A binder for this site on the KH-like domain of the GTPase Der from Limosilactobacillus fermentum faced a mixed chemical problem. The target's strands displayed aromatic and aliphatic side chains, while the start of a helix and several arginines and a lysine made the surroundings polar and positively charged.

The target sequence was: RRIQSAVLNDVLMDALAANPTPSSNGRRLRVYYATQVAVAPPTFVIFVNDPDLMHFSYARYLENRIRAAFDFTGTPIRLIKRRRK

The starting design, a 94-residue minibinder, was: LSEEQQKQYEDVAREIFTIIAAIAAKQTKGRNPTEEEQKAIEANVEEILANPENAEEKHAKFAKKLGIDPEIGKDAFDIAQDVADFYYEFLKAQ

Backbone model:
Amino acid sequence: RRIQSAVLNDVLMDALAANPTPSSNGRRLRVYYATQVAVAPPTFVIFVNDPDLMHFSYARYLENRIRAAFDFTGTPIRLIKRRRK
Amino acid sequence: LSEEQQKQYEDVAREIFTIIAAIAAKQTKGRNPTEEEQKAIEANVEEILANPENAEEKHAKFAKKLGIDPEIGKDAFDIAQDVADFYYEFLKAQ
């Protein structure tokens, strides 16, 4: 199943607002954009300032928000973190 | 890229620039773009894609006209270009 990019990004922005992004040493994780690059399994590229700021638990949080919003319950989801150039 | 991949790239690039511009407008205004603002964003994106020369300058003029903060607008354009470049390379690697 392919998700519309506008809807995916709305869900992600709501998720970021509901649970503050992690920070370390005065640097806060920023999420700029997300895009779906595969459907089996659903695979999403998340564009961020620094992938090392997105700890496992926060990445799992975003996966769960996507899984709930688009009814992927019981489906593995891949999140790929990409550093902004 | 193949002819099919080039069309796919163009469609995705349009989405990237349109969505990121809408996010930038929301960041400046504290609300979602109106229907009129969204249509203006879409028209500007089509102009940039059809005539890419001076795209950054054209975007800056559009951002000012729409009331988008100049720094936010420039950052949005740079992000959109970076994401579009990623997608181009992703397609090329297929």

All the structures and binding effects described here came from computation rather than measurement.

The binder started out using two helices. On helix 1, Glu15 hydrogen-bonded to target Ser5, while Ile16, Ile19 and Ile20 gathered around target Tyr33. Helix 4 laid Ile79, Val83, Phe86 and Phe90 across the strands, with Asp75 and Asp82 meeting the target's C-terminal tail. Each round made one swap in the running best.

The first round changed binder Ile20 to Arg, which was computed to be unfavorable. The isoleucine had rested against target Tyr33, and the arginine variant could not be placed on the target with confidence. A long, charged side chain was probably a poor substitute for a compact hydrocarbon beside that ring.

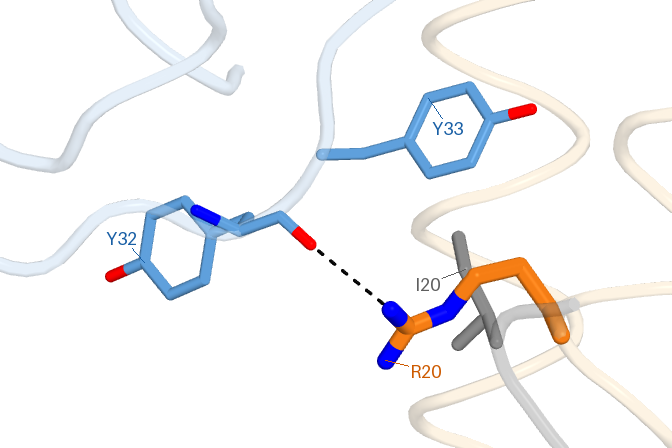
Binder Ile20 to Arg, with the old side chain in gray, the new one in orange, and target Tyr32 and Tyr33 in blue. The close-ups each come from a single predicted structure, whose polar contacts are dashed; the text follows the consensus of the predictions, so the two can differ.

Swapping Phe86 to Ile on helix 4 was computed to be strongly unfavorable. The phenyl ring had covered target Val45, Phe47 and Arg82, and no reliable complex emerged without it. The shorter, branched isoleucine presumably could not span that patch of the sheet.

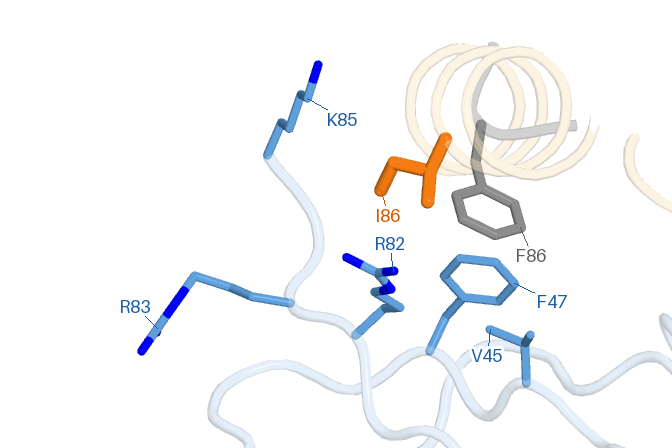
Binder Phe86 to Ile, with target Val45, Phe47, Arg82, Arg83 and Lys85.

At the same position, Phe86 to Tyr was computed to be unfavorable. Tyrosine kept the same three target partners, and binder Glu15 even added packing against target Ser5, so the contacts did not explain the loss. One possibility was the cost of taking a hydroxyl out of water.

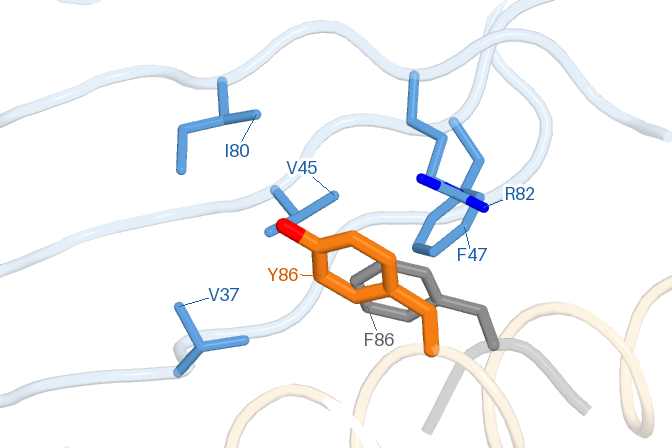
Binder Phe86 to Tyr, with target Val37, Val45, Phe47, Ile80 and Arg82.

Next came Asp82 to Ala, computed to be very unfavorable. This binder aspartate had lain against target Lys85 and hydrogen-bonded to its backbone. Alanine has no side-chain acceptor, and the variant lacked a dependable binding mode, suggesting that the hold on the tail mattered.

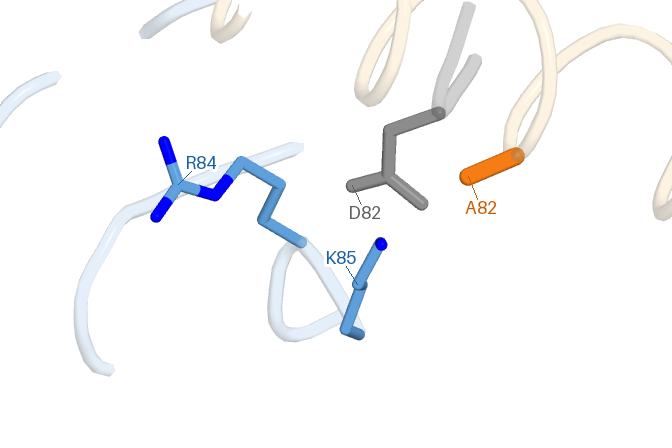
Binder Asp82 to Ala, beside target Arg84 and Lys85.

On helix 1, the computed effect of Glu15 to Arg was strongly unfavorable. Glutamate had supplied the hydrogen bond to target Ser5, whereas arginine left the binder's placement uncertain. Its extra bulk, or its positive charge near an already basic surface, may have been responsible.

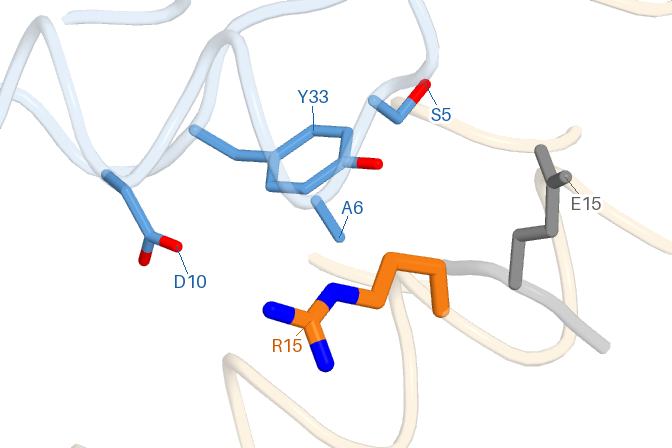
Binder Glu15 to Arg, with target Ser5, Ala6, Asp10 and Tyr33.

Changing Ile79 to Leu on helix 4 was computed to be strongly favorable, and this variant became the running best. Both isomers contacted target Tyr32 and Arg84. With leucine, however, binder Asp75 gained a backbone hydrogen bond with Arg84, and binder Glu15 settled against target Ser5. Moving the branch one carbon outward plausibly let the binder seat better.

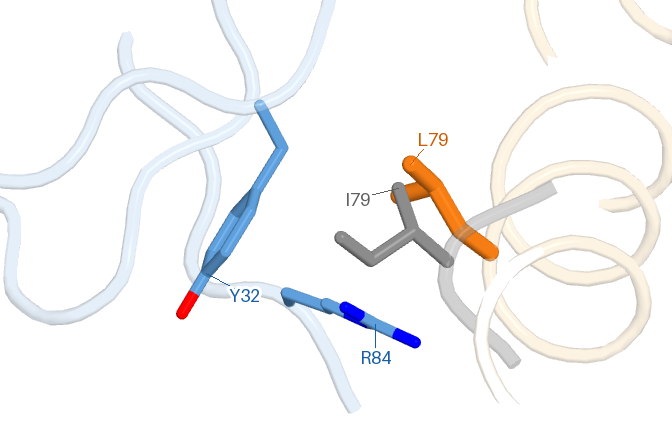
Binder Ile79 to Leu, beside target Tyr32 and Arg84.

With Leu79 in place, Ile19 to Arg was computed to be neutral and was not kept. Isoleucine had touched target Ser5, Ala6 and Tyr33. Arginine kept the last two and formed a salt bridge with target Asp10, while binder Val12, Asp82 and Phe90 picked up packing. The cost of desolvating the charge may have offset those gains.

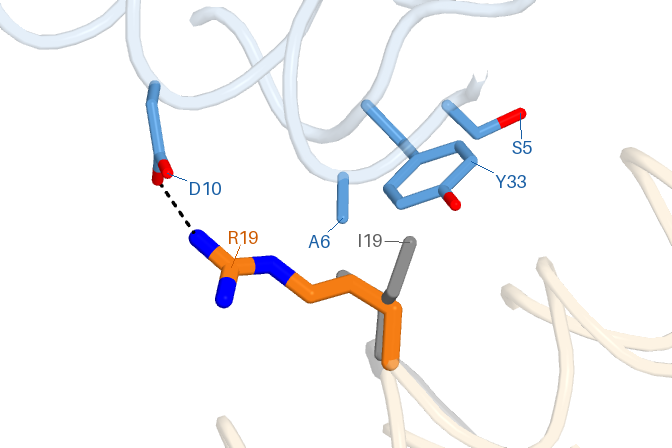
Binder Ile19 to Arg, with target Ser5, Ala6, Asp10 and Tyr33.

Leu66 to Asn, on binder helix 3, made little computed difference and was set aside. Neither residue held a lasting contact with the target, which probably explained why so large a chemical change went unnoticed.

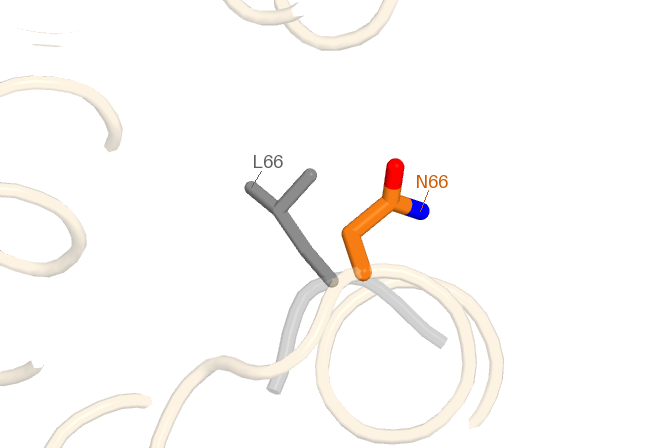
Binder Leu66 to Asn, with no target residue near enough to draw.

The following round, Glu15 to Gln, was computed to be neutral, so glutamate stayed. In the running best it formed a salt bridge with target Arg2 as well as engaging Ser5. Glutamine lost the bridge but kept the Ser5 contacts and added a hydrogen bond to that serine's backbone. Hydrogen bonding from a side chain of this size seemed to matter more than negative charge.

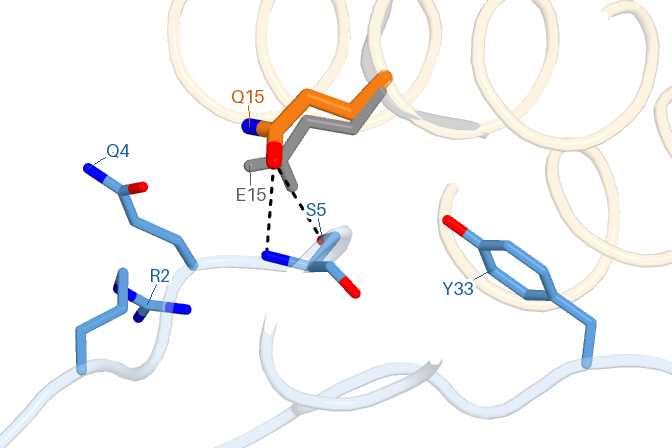
Binder Glu15 to Gln, with target Arg2, Gln4, Ser5 and Tyr33.

Farther along helix 1, Ile23 to Met was computed to be favorable and joined Leu79 in the running best. Isoleucine had made no consistent contact, whereas methionine reached target Asn9. The longer, flexible chain apparently extended the edge of the interface.

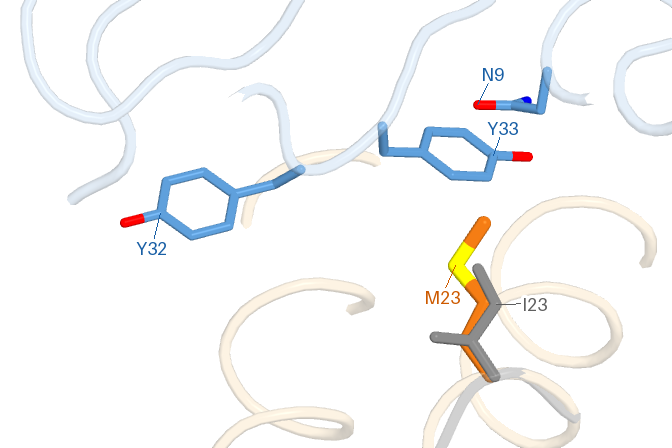
Binder Ile23 to Met, with target Asn9, Tyr32 and Tyr33.

Turning binder Leu79 to Gln was computed to be strongly unfavorable. Glutamine stayed against target Arg84 and hydrogen-bonded to it, but gave up leucine's contact with target Tyr32. Binder Met23 also came away from target Asn9. The new polar bond evidently did not repay the lost packing.

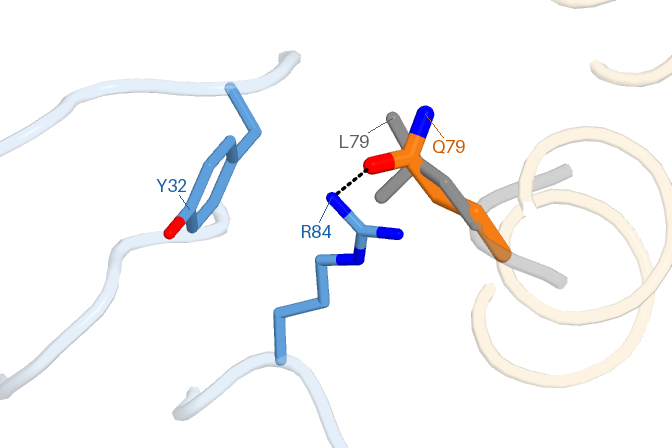
Binder Leu79 to Gln, beside target Tyr32 and Arg84.

For Val12 to Gln on helix 1, the computed result was essentially unchanged, and valine remained. Valine had only grazed target Arg2 and Thr35, and glutamine brushed Ser5 and Thr35 just as lightly. Binder Glu15 lost its salt bridge with Arg2, a further sign that this pairing was dispensable.

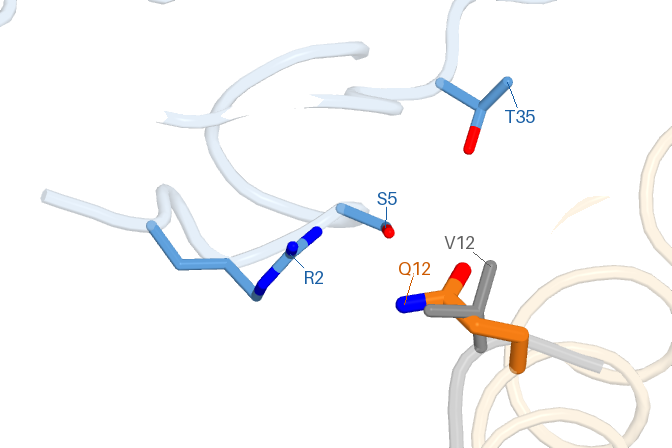
Binder Val12 to Gln, with target Arg2, Ser5 and Thr35.

Asp78 to Tyr on helix 4 was computed to be neutral and was not carried forward. Either side chain merely skimmed target Arg84, so the added ring seemed to have little surface to cover.

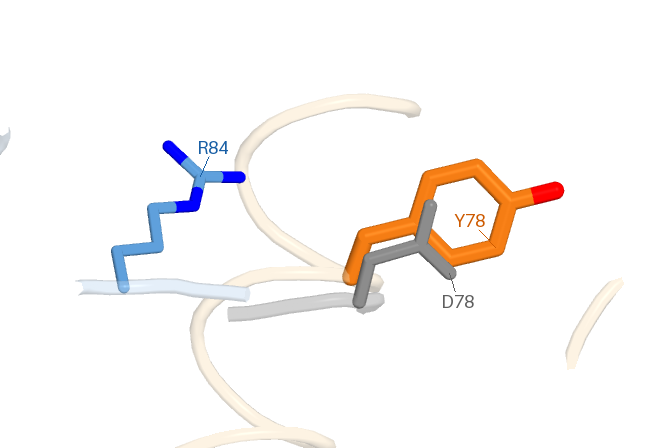
Binder Asp78 to Tyr, near target Arg84.

Swapping Ile19 to Asp was computed to be strongly favorable, giving a new running best. Aspartate dropped the contact with target Ser5 but stayed against Ala6 and Tyr33, now hydrogen-bonding to the Ala6 backbone and to Tyr33. Binder Met23 shifted from target Asn9 to Tyr33, while binder Val12 and Asp82 gained contacts with target Arg2 and Phe47, respectively.

Ala6 lay near the start of a target helix, where free backbone NH groups typically welcome a carboxylate. Neither isoleucine nor arginine could offer such an acceptor, which may explain why aspartate outdid the running best when arginine had not.

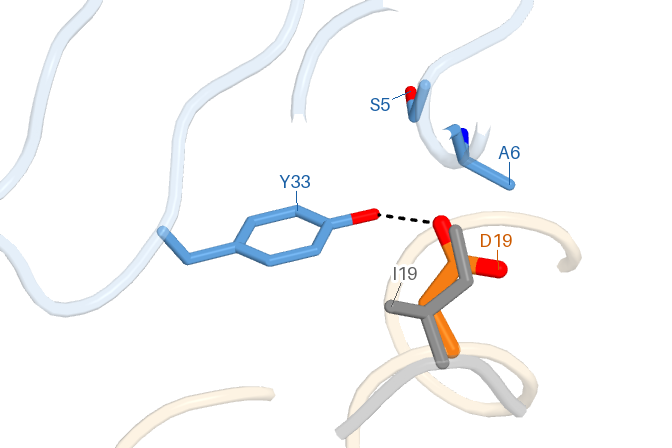
Binder Ile19 to Asp, with target Ser5, Ala6 and Tyr33.

Next door, Ile20 to Leu was computed to be neither favorable nor unfavorable, and isoleucine was retained. Both leaned on target Tyr33. Binder Glu15, Leu79 and Val83 gained packing, but Asp19 lost its bond to the target Ala6 backbone, perhaps an even trade.

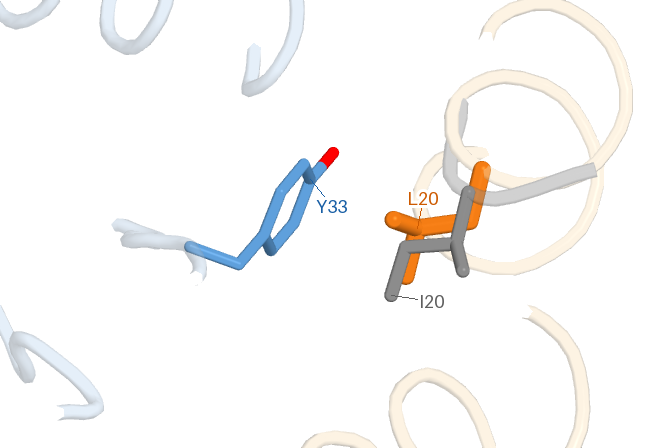
Binder Ile20 to Leu, beside target Tyr33.

Cutting binder Leu79 to Gly was computed to be unfavorable. Glycine lost target Tyr32 and scarcely reached Arg84, and binder Asp82 parted from target Phe47. As with glutamine, missing hydrophobic contact was the likely cause, possibly compounded by glycine's poor helix propensity.

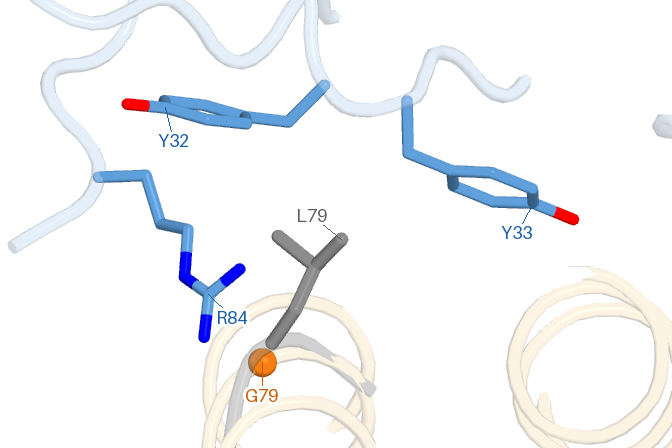
Binder Leu79 to Gly, with target Tyr32, Tyr33 and Arg84.

Phe90 to Tyr on helix 4 came out neutral in the computation, leaving the running best as it was. Both rings lay on target Val37 and Ala38. Binder Glu15, Ile16 and Leu79 added contacts, while Asp19 lost its hydrogen bond to the target Ala6 backbone. This position appeared to accommodate a hydroxyl more easily than position 86.

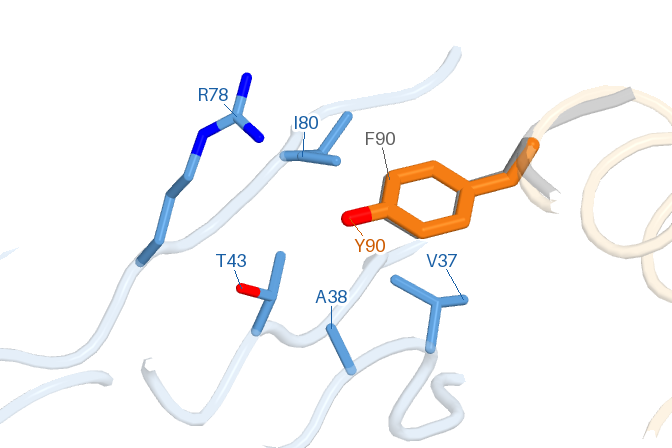
Binder Phe90 to Tyr, with target Val37, Ala38, Thr43, Arg78 and Ile80.

The best design overall combined Ile79 to Leu, Ile23 to Met and Ile19 to Asp. It was computed to be far more favorable than the start, and its interface was predicted with confidence.

Its sequence was: LSEEQQKQYEDVAREIFTDIAAMAAKQTKGRNPTEEEQKAIEANVEEILANPENAEEKHAKFAKKLGIDPEIGKDAFDLAQDVADFYYEFLKAQ

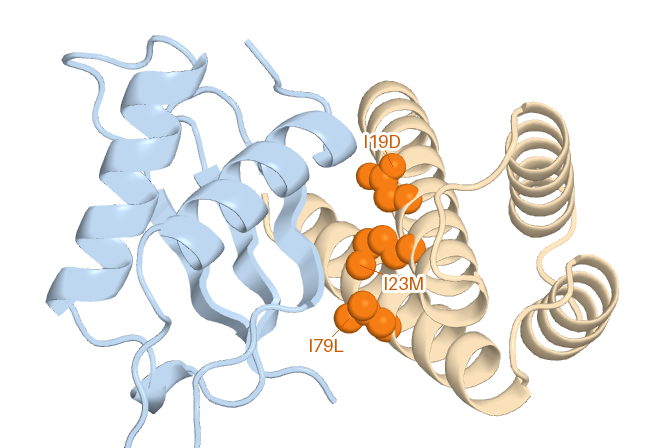
The final complex, with the target in pale blue, the binder in pale orange, and the side chains that differ from the start as orange spheres.

On binder helix 1, the predictions favored hydrogen-bond acceptors facing the start of the target helix: Asp at 19, and Glu or Gln at 15. Beside them, they favored nonpolar cover for target Tyr33, provided by Ile16, Ile or Leu at 20, and Met at 23. On helix 4, they preferred Leu at 79 against target Tyr32 and Arg84, Asp at 82 for the target Lys85 backbone, and Phe at 86 over target Val45 and Phe47. Either Phe or Tyr served at 90. Binder Ile16, Asp75, Val83 and Tyr87 all made contacts in the final model but were never varied.

The swaps to avoid, by these predictions, were Arg at 15 or 20, Gln or Gly at 79, Ala at 82, and Ile or Tyr at 86. Those tried at 12, 66 and 78, where the binder touched the target lightly or not at all, offered no computed benefit.